Client: How can a nanobody grip a site where greasy side chains lie among charged groups and backbone that needs hydrogen-bond partners? The target is a 4'-phosphopantetheinyl transferase N-terminal domain-containing protein from Pseudomonadota.

Target sequence: MQKKSSSSYHAEQVLATMLPSPPFYFEICDTPKDQRALHKSELSLITGASIKRQQDFCTGRFCAHQVLEKMGYKDIPLLADQYGAPLWPSGITGSISHSGGKAAAVAVQKKTFAH

Starting nanobody: EVQLQASGGGLVQAGGSLRLSCAASGRTSSIYVMAWFRQAPGKEREFVTAILPIFNVTSYTDSVKGRFTISRDNAKNTVYLEMNSLKPEDTAVYYCATMTRPGRVGNPDTSEYDYWGQGTQVTVSS

Here is the predicted structure of the unmutated complex.
């Protein structure tokens, strides 16, 4: 009982999401973006959102596109599922985060193709 | 400039456990990745695990998944590596490293990691 109340830092040691084994890329974007950073198909995802939420979304998507381009995925829209999670290209998993006026994105290949 | 201090190594029997710590000091506000690498005698340095706090994600090399856990103290710039079910092949010098710039996580190219701690020896006896 008492250890539960003092365990707030255990809850703050939240289980991190495990990504596939490296290598993978991440980017940081600290310049706020607007709708011009979005793929045309992504515009509907910010309809009706507050100005701040639109800016966060656009900055995050810009950052994610930068990562995807480094992985060879150019001009690919990142839509969202019913829970708002990004729909990454097949074989890709990743994360978009916002903190302190910055956005960050990471993405990784689920499979390695042999040559 | 960042300084890294790794500690917690030692001698342990196979099946045992150890906890490594990596404390960062200096200009720690730009640390995006904290990672553990290891180097066994006669082998090249290899990636073990990393934590990327801004994403709340971790990644592990396959040989340690389910046995090793990386975590971070939110109030400190300290990262821990809990090592369980240790095997003799885990014997190595363990190094912590940081990335303060965006880039590629993992090997083989370690040039993306801009600060390195001095290693701590882990020895697992059979």
């Amino acid at each position: 009982m008492q250890k539960k109340s003092s365990s707030s830092y255990h809850a703050e040691q939240v289980l991190a999401t495990m990504l596939p084994s490296p290598p993978f890329y991440f980017e940081i974007c600290d310049t706020p973006k607007d709708q011009r950073a979005l793929h045309k198909s992504e515009l509907s995802l910010i309809t009706g959102a507050s100005i701040k939420r639109q800016q966060d979304f656009c900055t995050g998507r810009f950052c994610a596109h930068q990562v995807l381009e480094k992985m060879g995925y150019k001009d690919i829209p990142l839509l969202a599922d019913q829970y708002g999670a990004p729909l990454w290209p097949s074989g890709i998993t990743g994360s978009i985060s916002h903190s302190g006026g910055k956005a960050a994105a990471v993405a990784v290949q689920k499979k390695t193709f042999a040559h | 400039e960042v300084q890294l201090q790794a500690s917690g190594g030692g001698l342990v029997q196979a099946g045992g456990s150890l906890r490594l710590s990596c404390a960062a000091s200096g200009r720690t506000s730009s640390i995006y990745v904290m990672a553990w690498f290891r180097q066994a005698p006669g082998k090249e340095r290899e990636f073990v695990t990393a934590i990327l706090p801004i994403f709340n994600v971790t990644s592990y090399t396959d040989s340690v998944k389910g046995r090793f856990t990386i975590s971070r103290d939110n109030a400190k710039n300290t990262v821990y590596l809990e090592m369980n079910s240790l095997k003799p092949e885990d014997t190595a010098v363990y190094y912590c490293a940081t990335m303060t710039r965006p880039g590629r996580v993992g090997n083989p190219d370690t040039s993306e990691y801009d600060y390195w701690g001095q290693g701590t020896q882990v020895t697992v006896s059979s």

Consultant: It has to cover nonpolar surface without stranding polar groups. Every structure and outcome here is predicted, and none is measured. Numbering is sequential along each chain, not by antibody convention. Each variant is built on, and compared with, the best design so far, called the reference.

Client: Rate T58K/P102G in the binder: helps, hurts, or neutral?

Consultant: It helps predicted binding and becomes the reference. In CDR2, T58 makes backbone hydrogen bonds with target T17 and L19, whereas K58 has no lasting contact. In CDR3, P102 rests on target F26, E27 and I28, while G102 only grazes the first two. The pose shifts, but these losses don't explain the gain, and neither swap can take sole credit.

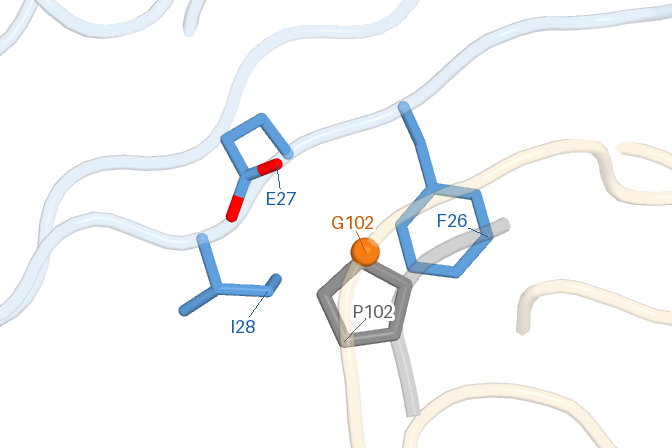
Binder P102G beside target F26, E27 and I28, with the old side chain gray, the new orange and target residues blue. Each close-up shows one of several predicted models, with close polar atoms joined by dashes; the text counts only contacts that most of the models share.

Client: Is G102D bad news for binding?

Consultant: Yes, very bad news in the prediction. Replacing glycine's light touch, aspartate forms a salt bridge with target K70 but presses against the negative E27, and the pose shifts. Repulsion may contribute, as may the loss of glycine's flexibility.

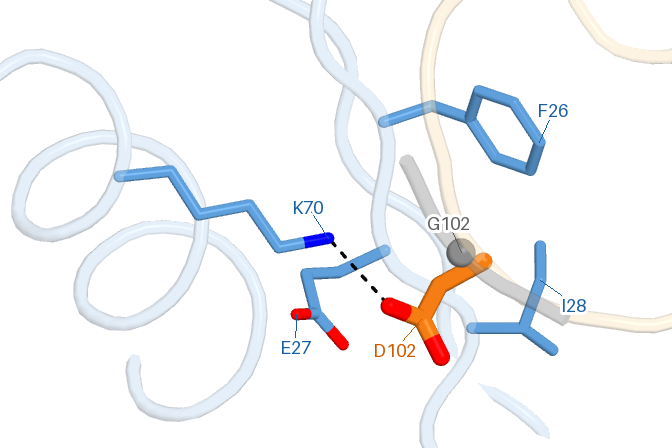
Binder G102D with target F26, E27, I28 and K70.

Client: True or false: relative to the reference, I54W/V105F would favor binding.

Consultant: True, as modelled, and both swaps carry forward. I54 merely brushes target S99 and A104; W54 lies against I28, H98, S99, K102, A103 and A104 and hydrogen-bonds to S97. Tryptophan offers a broad ring and a polar NH, which plausibly suits this mixed patch. Binder F105 keeps valine's backbone bond to target F24 and its packing on F24 and F26, and adds P22. The pose also moves, and the swaps' shares can't be separated.

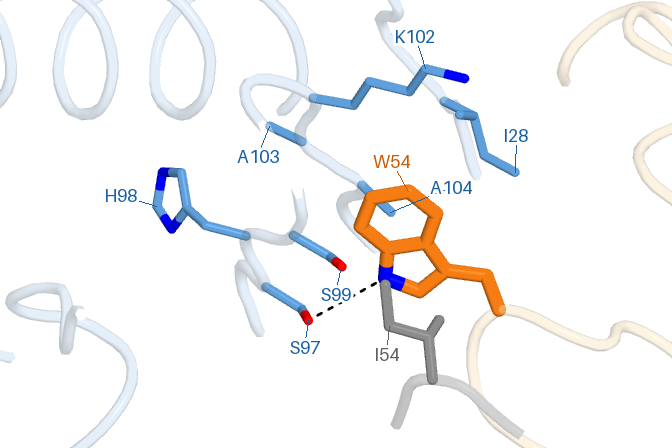
Binder I54W among target I28, S97, H98, S99, K102, A103 and A104.

Client: Does the F105T variant outperform the reference?

Consultant: No, it is predicted to underperform badly. Threonine only skims target F24, giving up the ring's packing and the backbone bond as the pose changes. A small polar side chain seems ill suited to this aromatic surface.

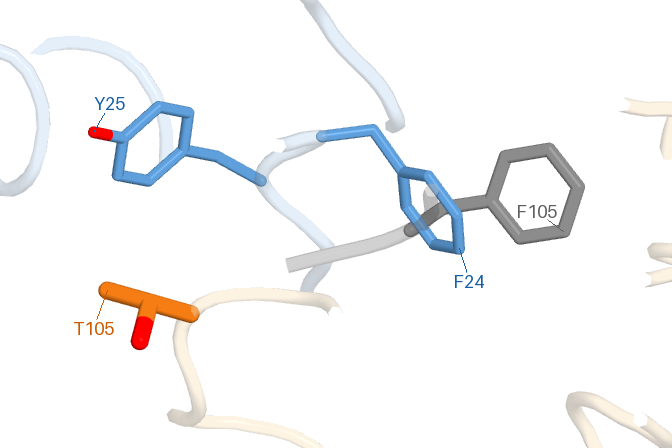
Binder F105T near target F24 and Y25, with the old binder laid onto the new pose.

Client: Is the F55W variant a poorer binder than the reference?

Consultant: No, it is computed to be about equivalent, so F55 stays. Both rings contact target L19, S97, A104 and V106; tryptophan adds F26 and A105 and makes the S97 contact a hydrogen bond. Perhaps phenylalanine already covers this largely nonpolar patch well enough.

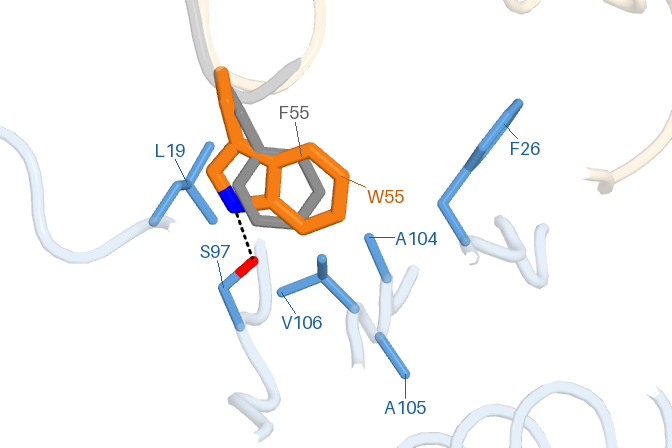
Binder F55W with target L19, F26, S97, A104, A105 and V106.

Client: How does W54S/G102Y rate: helpful, harmful, or neutral?

Consultant: Very harmful to predicted binding. No reliable pose emerges, so the new contacts are unknown. Serine removes the ring spanning target I28 and the stretch around S97, while tyrosine adds bulk where the binder's glycine backbone bonds to target E27. Either could be responsible.

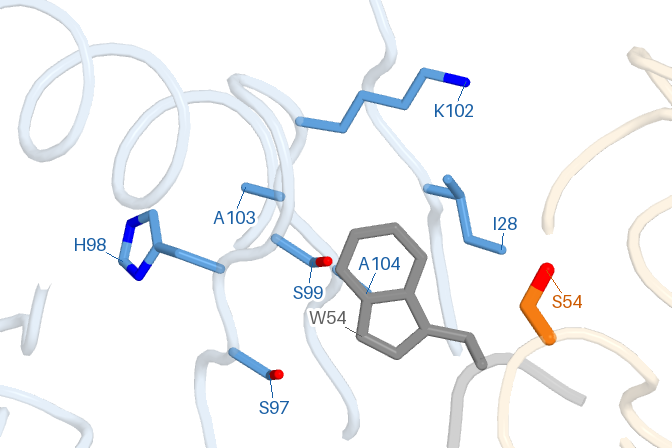
Binder W54S, laid onto the earlier design's pose, with target I28, S97, H98, S99, K102, A103 and A104.

Client: Does L52V spell bad news?

Consultant: Yes, modelled binding is weaker. Leucine touches target F24 and F26, while valine holds no steady contact. One carbon shorter, it probably cannot reach those rings.

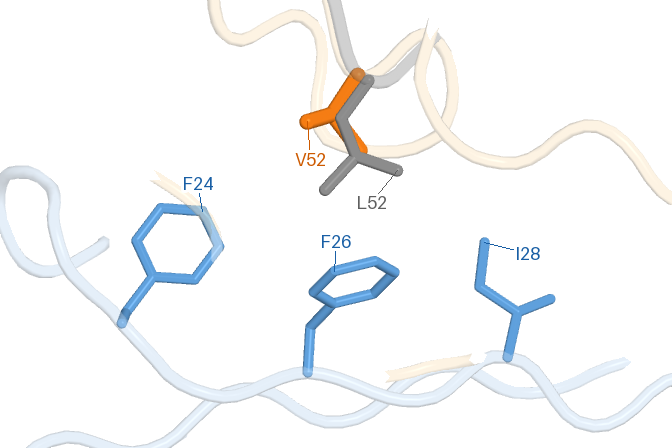
Binder L52V beside target F24, F26 and I28.

Client: True or false: F105M would favor binding.

Consultant: False; it is expected to disfavor binding strongly. Methionine retains the backbone bond and the contacts with target F24 and F26, but loses P22 in a shifted pose. A flexible greasy chain apparently cannot stand in for a flat ring here.

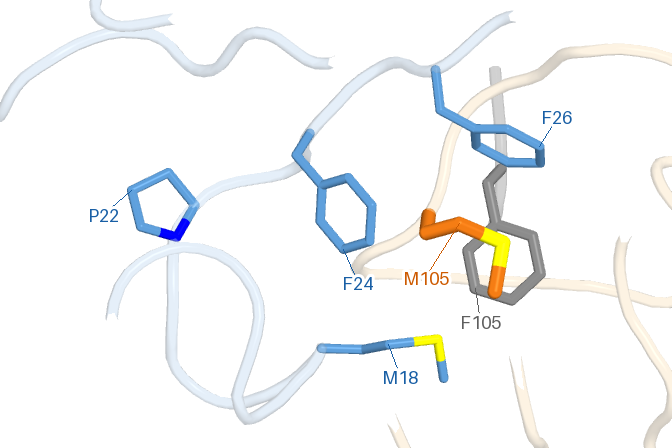
Binder F105M with target M18, P22, F24 and F26.

Client: Does G103T/G106N outperform the reference?

Consultant: No, it falls far short in the prediction. T103 keeps glycine's backbone bond with target F26. Where G106 hardly meets the target, N106 hydrogen-bonds to the backbone of P22 and F24 and leans on P23. Yet the pose shifts, and binder L52, F55 and S59 trade or lose contacts. One or both glycines may permit a loop shape that matters more than added bonds.

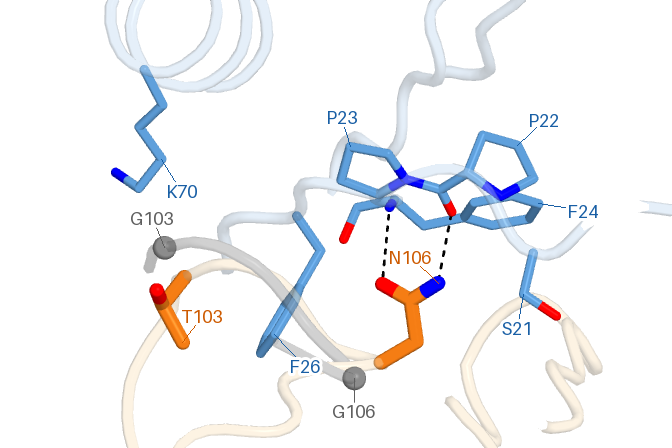
Binder G103T/G106N with target S21, P22, P23, F24, F26 and K70.

Client: Is the V57L variant a poorer binder?

Consultant: No, it is predicted to bind better and becomes the reference. Valine reaches only target F24; leucine also meets L15 on a helix and V106 on a strand. Its extra length likely bridges these nonpolar side chains, though neighboring contacts rearrange too, with binder L52 exchanging target F24 for V106.

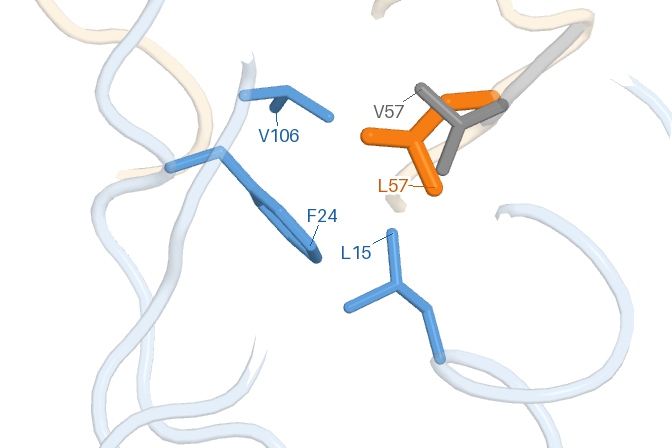
Binder V57L with target L15, F24 and V106, the old binder laid onto the new pose.

Client: Rate G102P/G103W: helps, hurts, or neutral?

Consultant: It hurts computed binding greatly. In place of the glycines, proline sits against target E27, and tryptophan reaches P20 and F24 while preserving the backbone bond to F26. The pose moves, and binder V33 loses target F26. Stiffness or bulk may distort the loop, but this variant cannot say which.

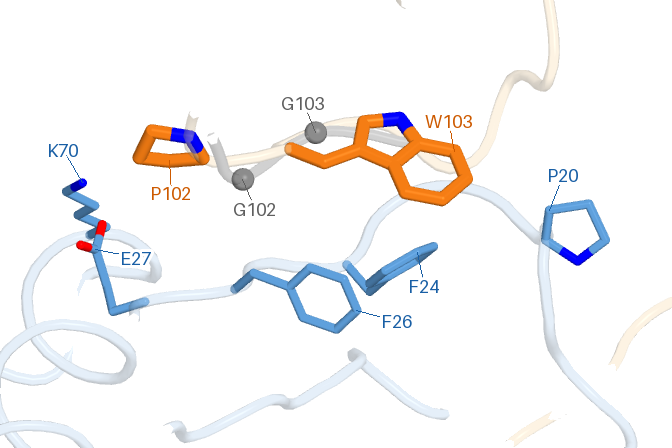
Binder G102P/G103W with target P20, F24, F26, E27 and K70, the old binder laid onto the new pose.

Client: Is F105V bad news for the binder?

Consultant: Yes, predicted binding drops sharply. Valine has the same partners as phenylalanine in this reference, target F24 and F26, and the same backbone bond. Elsewhere, binder L52 and L57 lose target V106. This reversal isolates the value of F105, whose ring may cover more surface and steady its neighbors.

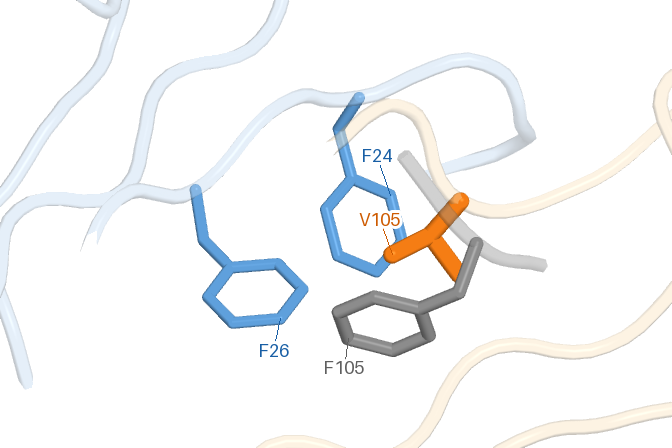
Binder F105V against target F24 and F26.

Client: True or false: N56S/L57G would favor binding.

Consultant: False; it is modelled to disfavor binding. Serine gives up asparagine's hydrogen bond to target E12, and glycine gives up leucine's hold on target L15, F24 and V106. Either loss could loosen CDR2.

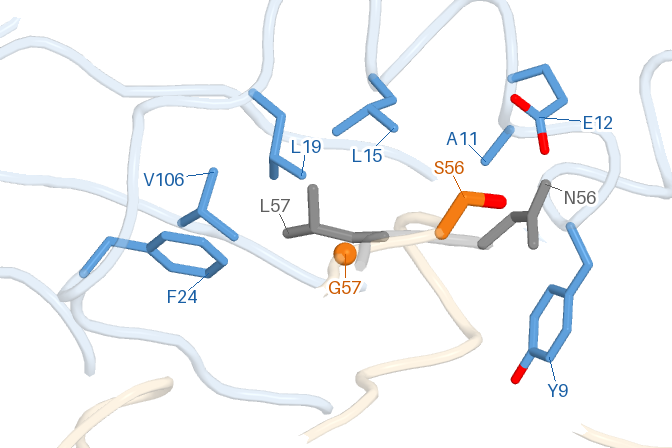
Binder N56S/L57G with target residues including E12, L15, L19, F24 and V106.

Client: Does G102P/N107G outperform the reference?

Consultant: No, they are predicted to perform about alike, and the reference stands. Proline settles onto target F26, E27 and I28, where glycine makes only glancing contact, while G107 largely releases asparagine's hold on target P23.

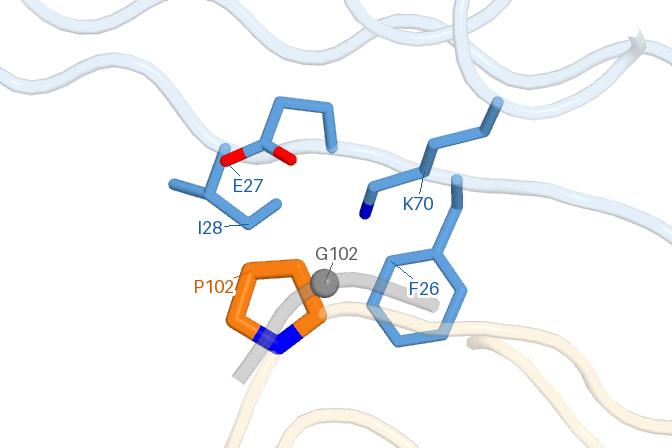
Binder G102P, from the paired swap, with target F26, E27, I28 and K70.

Client: Does G102P alone make a poorer binder?

Consultant: Yes, a far poorer one by prediction. Proline contacts target F26 and E27 more closely than glycine, but binder L52, S59 and N107 lose target V106, F24 and P23, respectively. N107G thus appears to offset proline's cost, perhaps by returning flexibility to the loop.

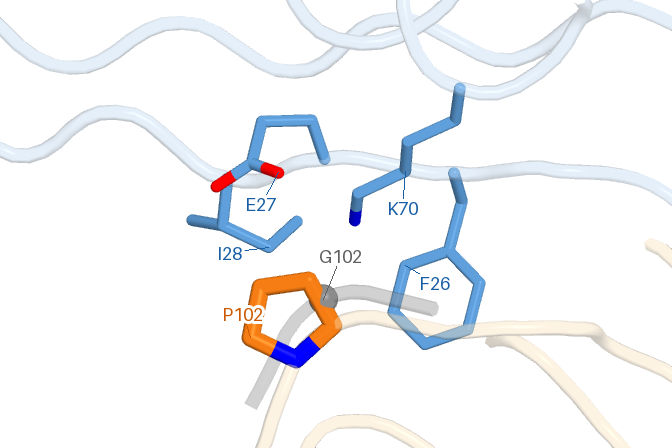
Binder G102P alone, with target F26, E27, I28 and K70.

Client: Rate G102Y: helps, hurts, or neutral?

Consultant: It hurts expected binding severely. Tyrosine lies against target E27 and K70, which glycine only brushes, and binder Y32, L52 and S59 lose target F26, V106 and F24, respectively. Since aspartate, proline and tyrosine each fare badly alone, loop geometry seems a likelier common cause than charge.

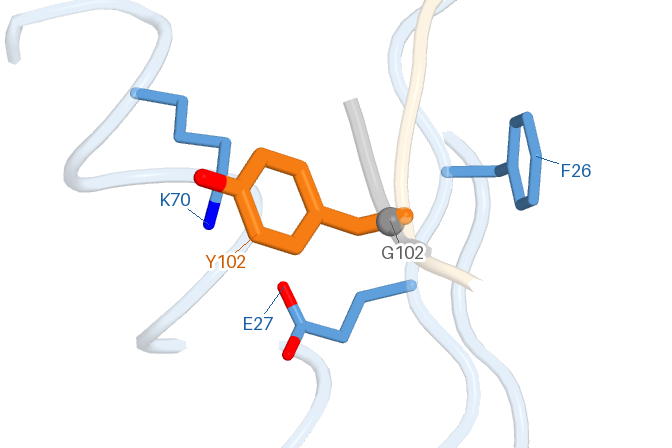
Binder G102Y with target F26, E27 and K70.

Client: Which design is best overall?

Consultant: The one carrying I54W/V57L/T58K/P102G/V105F. It is predicted to bind far better than the start, with a confidently modelled interface.

Final sequence: EVQLQASGGGLVQAGGSLRLSCAASGRTSSIYVMAWFRQAPGKEREFVTAILPWFNLKSYTDSVKGRFTISRDNAKNTVYLEMNSLKPEDTAVYYCATMTRGGRFGNPDTSEYDYWGQGTQVTVSS

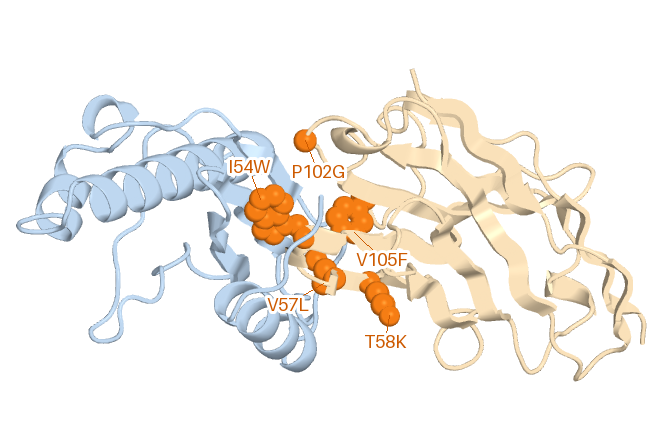
The final complex, with the target pale blue, the binder pale orange and side chains that differ from the start as orange spheres.

Client: What does this target want from a binder?

Consultant: The predictions favor nonpolar cover over target F24 and F26, with backbone hydrogen bonds to them from binder F105 and G103. They prefer an aromatic ring at binder 105 and leucine's reach at 52 and 57. Binder W54 and a ring at 55 cover the patch around target S97 and A104, and binder N56 bonds to target E12, although no variant isolates W54 or N56.

They also favor glycine at binder 102, with proline matching it only alongside N107G. They argue against shortening L52, putting threonine, valine or methionine at 105, or replacing G103 and G106 together. Extra contacts alone do not promise better predicted binding, especially when they disturb the surrounding packing.